# Reviewing an antibody interface with a bacterial tautomerase-family protein

The site on this bacterial tautomerase cis-CaaD-like domain-containing protein poses a mixed chemical problem. Acidic and basic side chains lie close together across helices and loops, among small nonpolar patches and exposed backbone. A binder, here an antibody Fv, must compensate for the water it displaces from these polar groups while fitting the surface between them.

Target sequence: MIEFLCTVQEGCIPENMREELESAIEKTSISILGSAKGPFSISWTEIPRDFGFRGGKPTTTSHVRGQIPDGCDSETRERLMKEIGARWYDITGQTEDELIVAARDEGWKGNTITSS

Starting design: VH: EVQLLESGGGLVQPGGSLRLSCAASGFTFSKFVMSWVRQAPGKGLEWVSSIYTAEDETYYADSVKGRFTISRDNSKNTLYLQMNSLRAEDTAVYYCARDNRGIGRDPTRDPVWGQGTTVTVSS VL: QAVLTQPASLSASPGASASLTCTLRSGISVGDYYIYWYQQKPGSPPQYLLRYSTDSYKQQGSGVPSRFSGSKDASANAGILLISGLQSEDEADYYCMIDKNFESVFGGGTKLTVL

Backbone model:
């Protein structure tokens, strides 16, 4: 399972860019992690304008938070995050001052309800 | 100073080939999406091709797909357009352009265009 | 049908305003795009003017006078370039552009004459 949550400022990323970003993130994830890693999904959440700050100034900061399958080594995870950041930059023009990309494993096992 | 300098244009017969080059300076070339845009005599602008910061992320107008290949050499700060199977309709000034897409606020990243190089396809 | 349609020509007097339109094809909503504007004078390459998505998300090109501004007319499905206080040097060709499916699409251009 490959899941991404994109948190962006209200109205900042128009629908055509969201479509391009979803396509680019999916393609990058398949290329780096492999197509057999299960379903891919992206969801979007908005925050109020100017709630992102860097160096005491408002920014248009976007957050891309991924949950990826267990067993990914640190080099592959770092490559995934870097490539997603580059694709996001190509589409939106947001630099590293305005973009945070993170990926974590599914491997936290605190959910005992899901055992069937 | 940001500069883009195109070269490699000329006169070629239909079915021939040309390779355009664009020398970039004054910016970090590898950090930019680069494009070719053409303008036929007395006509408007037509996007031809783009190459993203990943060198294998390339896109083409339908009118040139399968005939043109965009590429870049980041170590030489150079953009290329290989044009094969040229047609009379490809006659134009070809501009090299540095793109700046989207919502970024950095004015040092504004789109910049070269002066163009002329391609004439005629018998 | 063209993706972007611009009138071929427009005339306006010095000191007046010109409103240049860029209409998107039916089925493509202007609300979904940044609209880019370029100026081209004879014998010269195009020059970036500005881009506009909303009043909150727009960017003016470096050195572009504030009398150039972007907007949208949702009822006409169009991007708008407004040039106020027209000067003789504003006489040029003006192109709109959008990015769509990783491709760039230009309008046909409008020749602005300042009489």

Nothing here is measured: all structures and effects on binding are computed predictions. Numbering is sequential along each chain and follows no antibody scheme. Each round makes one replacement in the parent, the best design so far.

## 1. Light-chain p.Phe102Met

The binder bearing p.Phe102Met is predicted to engage the target far less tightly than the parent does. In CDR-L3, Phe102 rests against target Glu20, Ser23 and Ile91 and makes a backbone hydrogen bond to Glu20. The methionine variant yields no reliable pose. A flexible side chain may be a poor substitute for a flat ring on this helical surface.

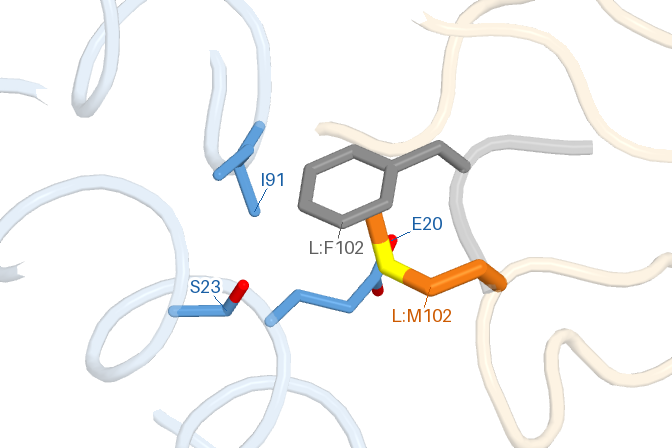
Light-chain p.Phe102Met, with the old side chain gray, the new one orange, and target Glu20, Ser23 and Ile91 blue. Here and below, any dashes link polar atoms that lie close in one sampled model; only those that persist from model to model count as bonds in the text.

## 2. Light-chain p.Tyr57Asn

In the predictions, the binder bearing p.Tyr57Asn underperforms the parent. Tyr57 in CDR-L2 hydrogen-bonds to the backbone of target Glu10 and covers Gly11 and Cys12. Asparagine bonds to Arg49 and the Gly11 backbone but packs only against Cys12. The new polar contacts apparently do not repay the loss of the ring.

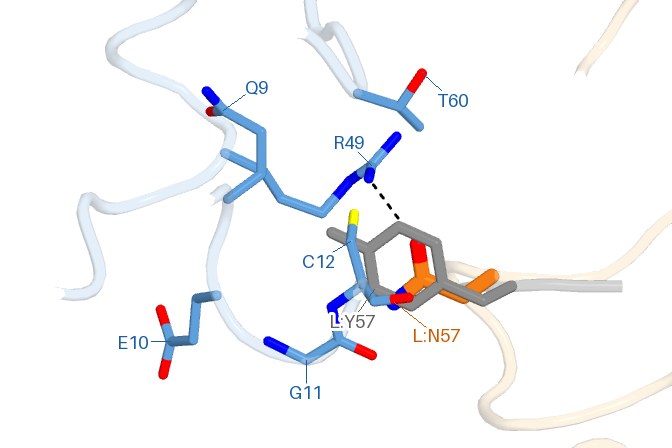
Light-chain p.Tyr57Asn beside target Glu10, Gly11, Cys12 and Arg49.

## 3. Light-chain p.Phe102Tyr

The expectation is that p.Phe102Tyr greatly weakens binding. Tyrosine keeps the ring that meets target Glu20, Ser23 and Ile91, yet the complex cannot be modelled with confidence. The added hydroxyl may lack room or a bonding partner. Together with the methionine result, this suggests a close fit around phenylalanine, which stays.

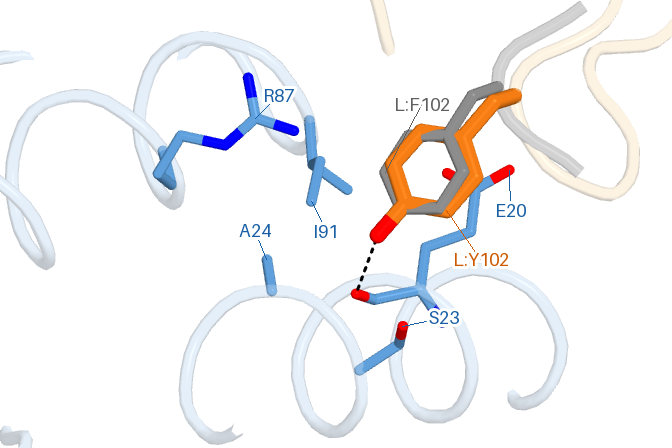
Light-chain p.Phe102Tyr among target Glu20, Ser23, Ala24, Arg87 and Ile91.

## 4. Light-chain p.Tyr57Glu

The p.Tyr57Glu replacement sharply reduces predicted affinity for the target. It exchanges the ring lying along target Gly11 and Cys12 for a carboxylate. Lost packing and repulsion from target Glu10 are plausible costs, but there is no dependable pose in which to check either.

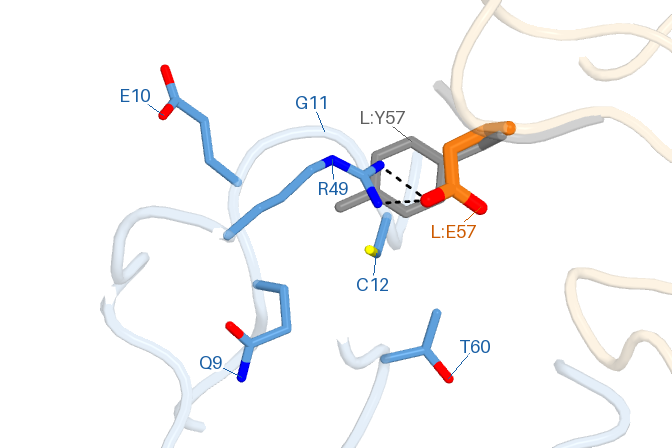
Light-chain p.Tyr57Glu near target Glu10, Gly11, Cys12 and Arg49.

## 5. Heavy-chain p.Arg101Met

With p.Arg101Met, the modelled interaction is severely undermined. Arg101 in CDR-H3 forms a salt bridge with target Glu20, leans on Ile91 and shares a backbone-to-backbone hydrogen bond with Gly93. Methionine offers a long nonpolar chain without the charge, and the variant has no trustworthy placement. The missing salt bridge is a likely cause.

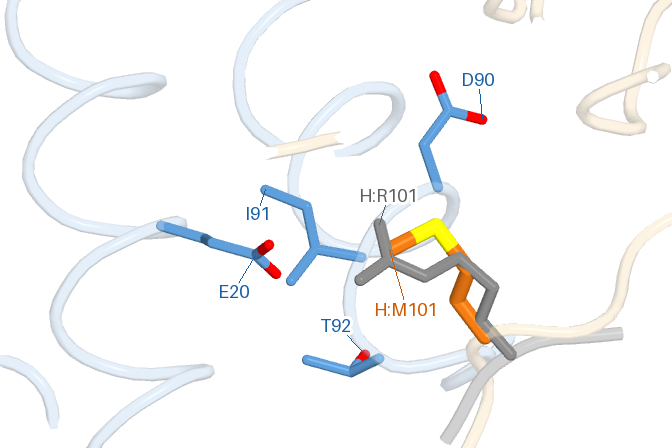
Heavy-chain p.Arg101Met laid onto the parent's pose, with target Glu20, Asp90, Ile91 and Thr92.

## 6. Heavy-chain p.Arg101Tyr

The p.Arg101Tyr replacement is expected to leave this binder much less able to bind the target. Tyrosine could in principle pack against target Ile91 and donate a hydrogen bond, but it cannot balance the charge of Glu20. Again no convincing pose emerges. Both neutral replacements point to a need for arginine's charge, and perhaps its reach.

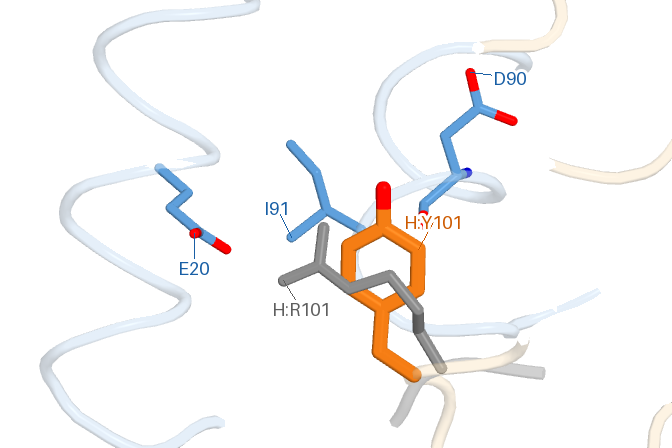
Heavy-chain p.Arg101Tyr superimposed on the parent's pose, with target Glu20, Asp90 and Ile91.

## 7. Light-chain p.Tyr34Phe

The binder bearing p.Tyr34Phe is computed to hold the target far less tightly than the parent does. Tyr34 in CDR-L1 lies against target Pro14 and Met17 and hydrogen-bonds to the Cys12 backbone. Removing only the hydroxyl leaves the pose uncertain, which suggests that this bond helps anchor the target loop. The starting design remains the parent.

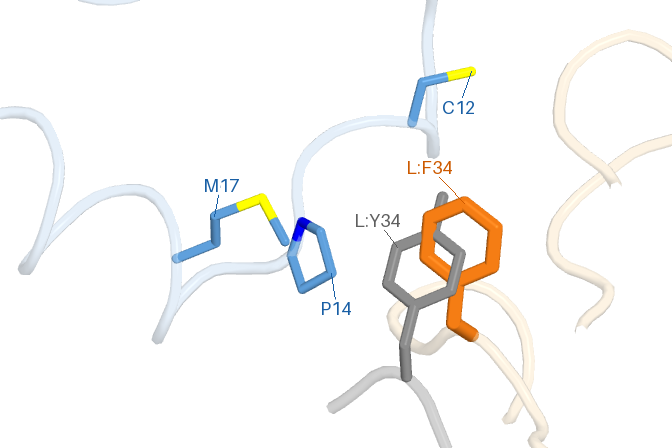
Light-chain p.Tyr34Phe with target Cys12, Pro14 and Met17.

## 8. Heavy-chain p.Glu55Asp

The binder bearing p.Glu55Asp is predicted to outperform the parent. Glu55 in CDR-H2 has no lasting target contact, whereas aspartate forms a salt bridge with target Arg87, despite sitting near the like-charged Glu83. Heavy-chain Ala54 also settles against target Ala86 and Arg87 and gains a backbone hydrogen bond to Asp90. The shorter acid seems to seat the loop on this helix, and it is carried forward.

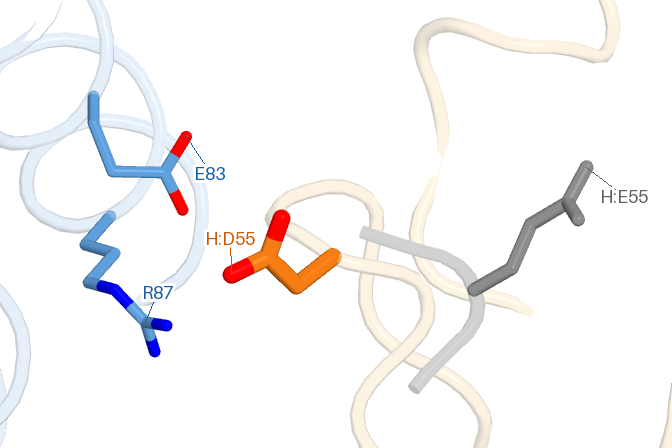
Heavy-chain p.Glu55Asp with target Glu83 and Arg87, the old binder laid onto the new pose.

## 9. Heavy-chain p.Ala54Tyr

The prediction is that p.Ala54Tyr weakens binding. Tyrosine keeps alanine's contacts with target Ala86, Arg87 and Asp90 and adds packing and a hydrogen bond to Glu83. Elsewhere, heavy-chain Asp55 is no longer near that glutamate, and light-chain Phe102 loses touch with target Ser23. The bulky ring may shift the whole Fv, though the contacts do not clearly explain the result. Alanine stays.

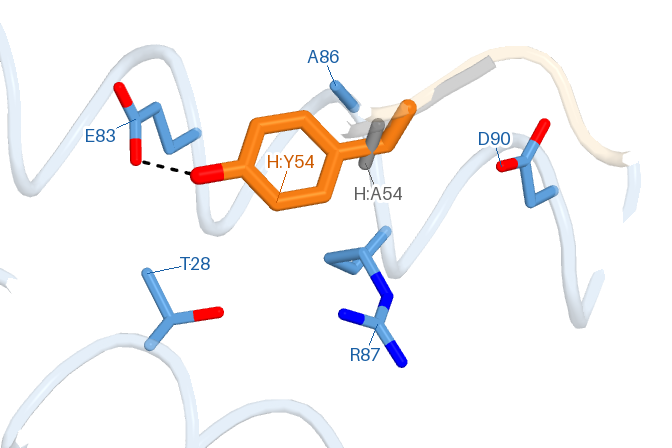
Heavy-chain p.Ala54Tyr beside target Glu83, Ala86, Arg87 and Asp90.

## 10. Light-chain p.Tyr57Glu

Made in the parent carrying heavy-chain Asp55, light-chain p.Tyr57Glu reduces computed affinity. This time a pose is available: glutamate touches target Gly11 and Cys12 and forms a salt bridge with Arg49, but loses tyrosine's hydrogen bond to the Glu10 backbone. As with asparagine, reaching Arg49 appears to be worth less than tyrosine's fit along the loop.

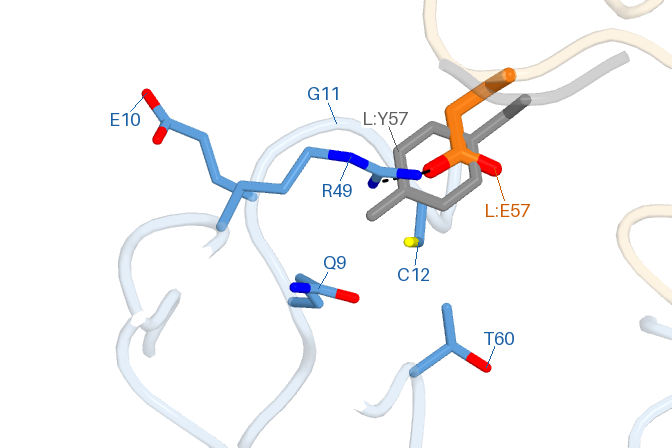
Light-chain p.Tyr57Glu with target Gln9 through Cys12, Arg49 and Thr60.

## 11. Light-chain p.Ser56Ala

With p.Ser56Ala, the predicted interaction is essentially undisturbed. Ser56 in CDR-L2 makes a backbone hydrogen bond to target Arg49, while alanine simply rests against that residue. The serine hydroxyl probably contributes little, and the parent is kept.

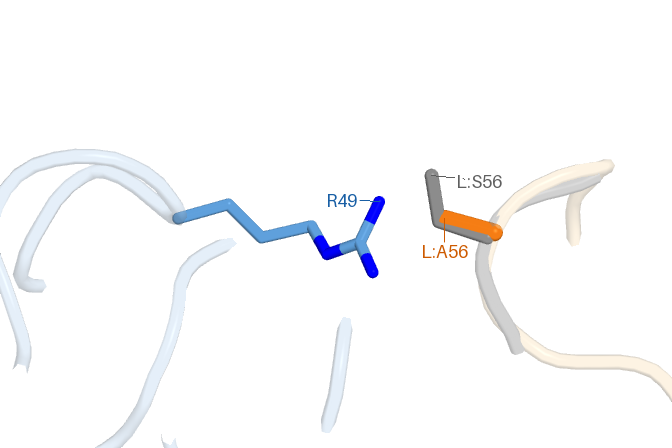
Light-chain p.Ser56Ala next to target Arg49.

## 12. Light-chain p.Ser53Asn

The p.Ser53Asn replacement is expected to leave this binder better able to bind the target. Ser53 in CDR-L2 only grazes target Pro14. Asparagine packs against it and hydrogen-bonds to the Gly11 backbone, while light-chain Tyr57 gains contact with target Thr60. The longer amide plausibly spans a gap that serine cannot, and Asn53 joins the parent.

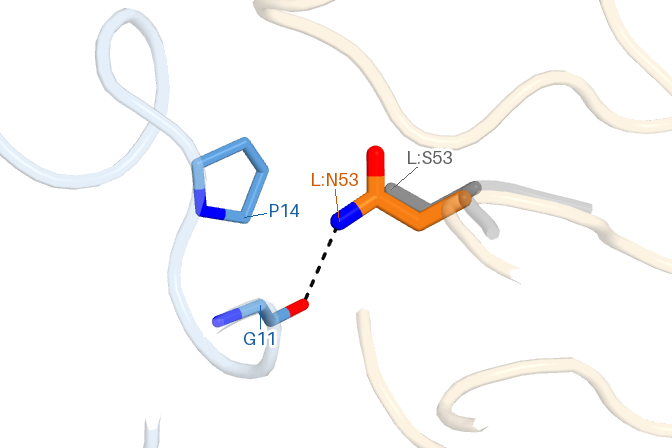
Light-chain p.Ser53Asn with target Gly11 and Pro14.

## 13. Light-chain p.Gly31Ala

As modelled, the binder bearing p.Gly31Ala engages the target about as tightly as the parent does. Either residue at this CDR-L1 position merely brushes target Pro14, so the added methyl seems to find nothing to grip or obstruct. Glycine is retained.

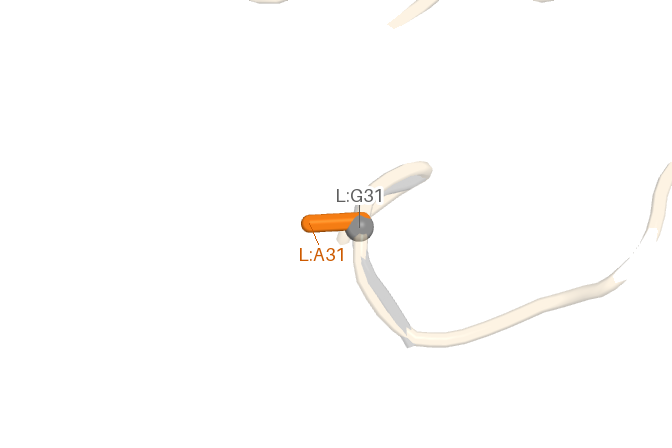
Light-chain p.Gly31Ala, with no target residue close enough to draw.

## 14. Heavy-chain p.Lys31Ser

The binder bearing p.Lys31Ser outperforms the parent in the predictions. The parent's Lys31, in CDR-H1, hardly meets target Tyr89, whereas serine makes a backbone hydrogen bond to it. Heavy-chain Arg101 regains its backbone bond with target Gly93, heavy-chain Arg105 packs against target Glu98, and light-chain Tyr57 trades target Thr60 for Gln9. Heavy-chain Ile103 loses its backbone bond with target Thr92. The benefit may therefore come from a broader resettling that the smaller, neutral residue permits. Ser31 is carried forward.

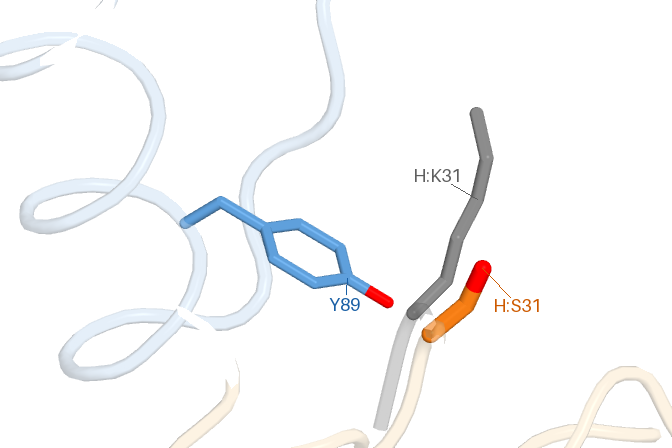
Heavy-chain p.Lys31Ser beside target Tyr89.

## 15. Heavy-chain p.Asp55Gly

The expectation is that p.Asp55Gly weakens binding severely. Glycine gives up the salt bridge with target Arg87 and makes no persistent contact. Heavy-chain Ala54 also loses its hold on target Ala86, Arg87 and Asp90. Since neither glycine nor glutamate supports these contacts, both the charge and the length of aspartate appear to matter, and it stays.

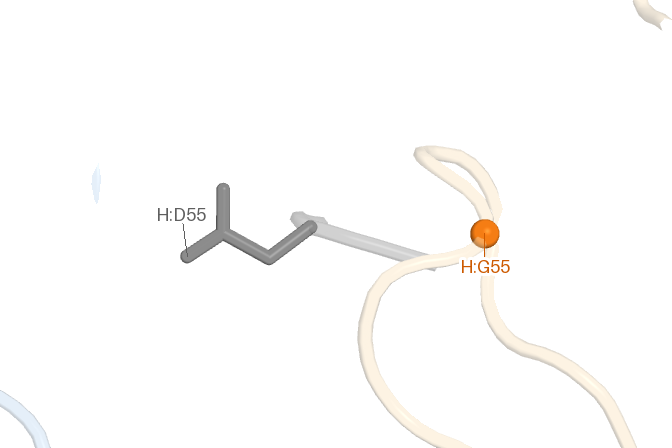
Heavy-chain p.Asp55Gly, with the old binder laid onto the new pose and no target residue near enough to draw.

## The resulting design and what the target favors

The best design in this series is that of round 14, combining heavy-chain p.Lys31Ser and p.Glu55Asp with light-chain p.Ser53Asn. Its predicted binding ranks far above the start, and its interface is modelled with confidence.

Final design: VH: EVQLLESGGGLVQPGGSLRLSCAASGFTFSSFVMSWVRQAPGKGLEWVSSIYTADDETYYADSVKGRFTISRDNSKNTLYLQMNSLRAEDTAVYYCARDNRGIGRDPTRDPVWGQGTTVTVSS VL: QAVLTQPASLSASPGASASLTCTLRSGISVGDYYIYWYQQKPGSPPQYLLRYNTDSYKQQGSGVPSRFSGSKDASANAGILLISGLQSEDEADYYCMIDKNFESVFGGGTKLTVL

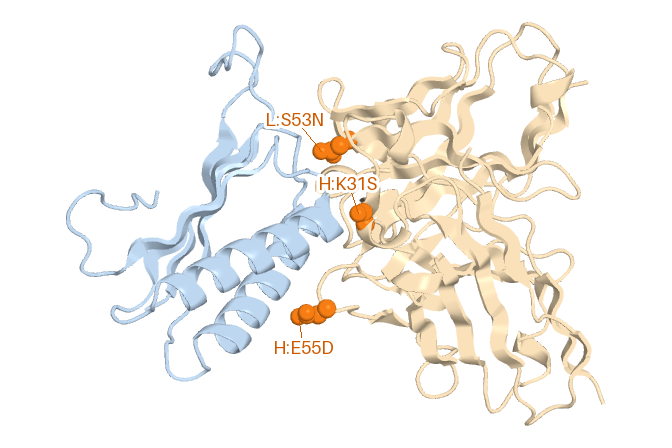
The final complex, with the target pale blue, the binder pale orange and side chains that differ from the start as orange spheres.

Around target Glu20 and Ile91, the predictions favor arginine at heavy-chain 101 for charge pairing and phenylalanine at light-chain 102 for packing. Along the helix bearing target Arg87 and Asp90, they favor compact heavy-chain residues: serine at 31, alanine at 54 and aspartate at 55. The target stretch from Gln9 to Met17 suits light-chain tyrosines at 34 and 57 and asparagine at 53, which together supply flat surfaces and hydrogen bonds to exposed backbone.

Light-chain positions 31 and 56 tolerate alanine without predicted gain. The predictions argue against neutralizing heavy-chain Arg101, lengthening or removing the heavy-chain Asp55 side chain, altering the light-chain Phe102 ring or removing the light-chain Tyr34 hydroxyl. They also disfavor new polar contacts that cost the ring at light-chain 57 or require a bulky residue at heavy-chain 54.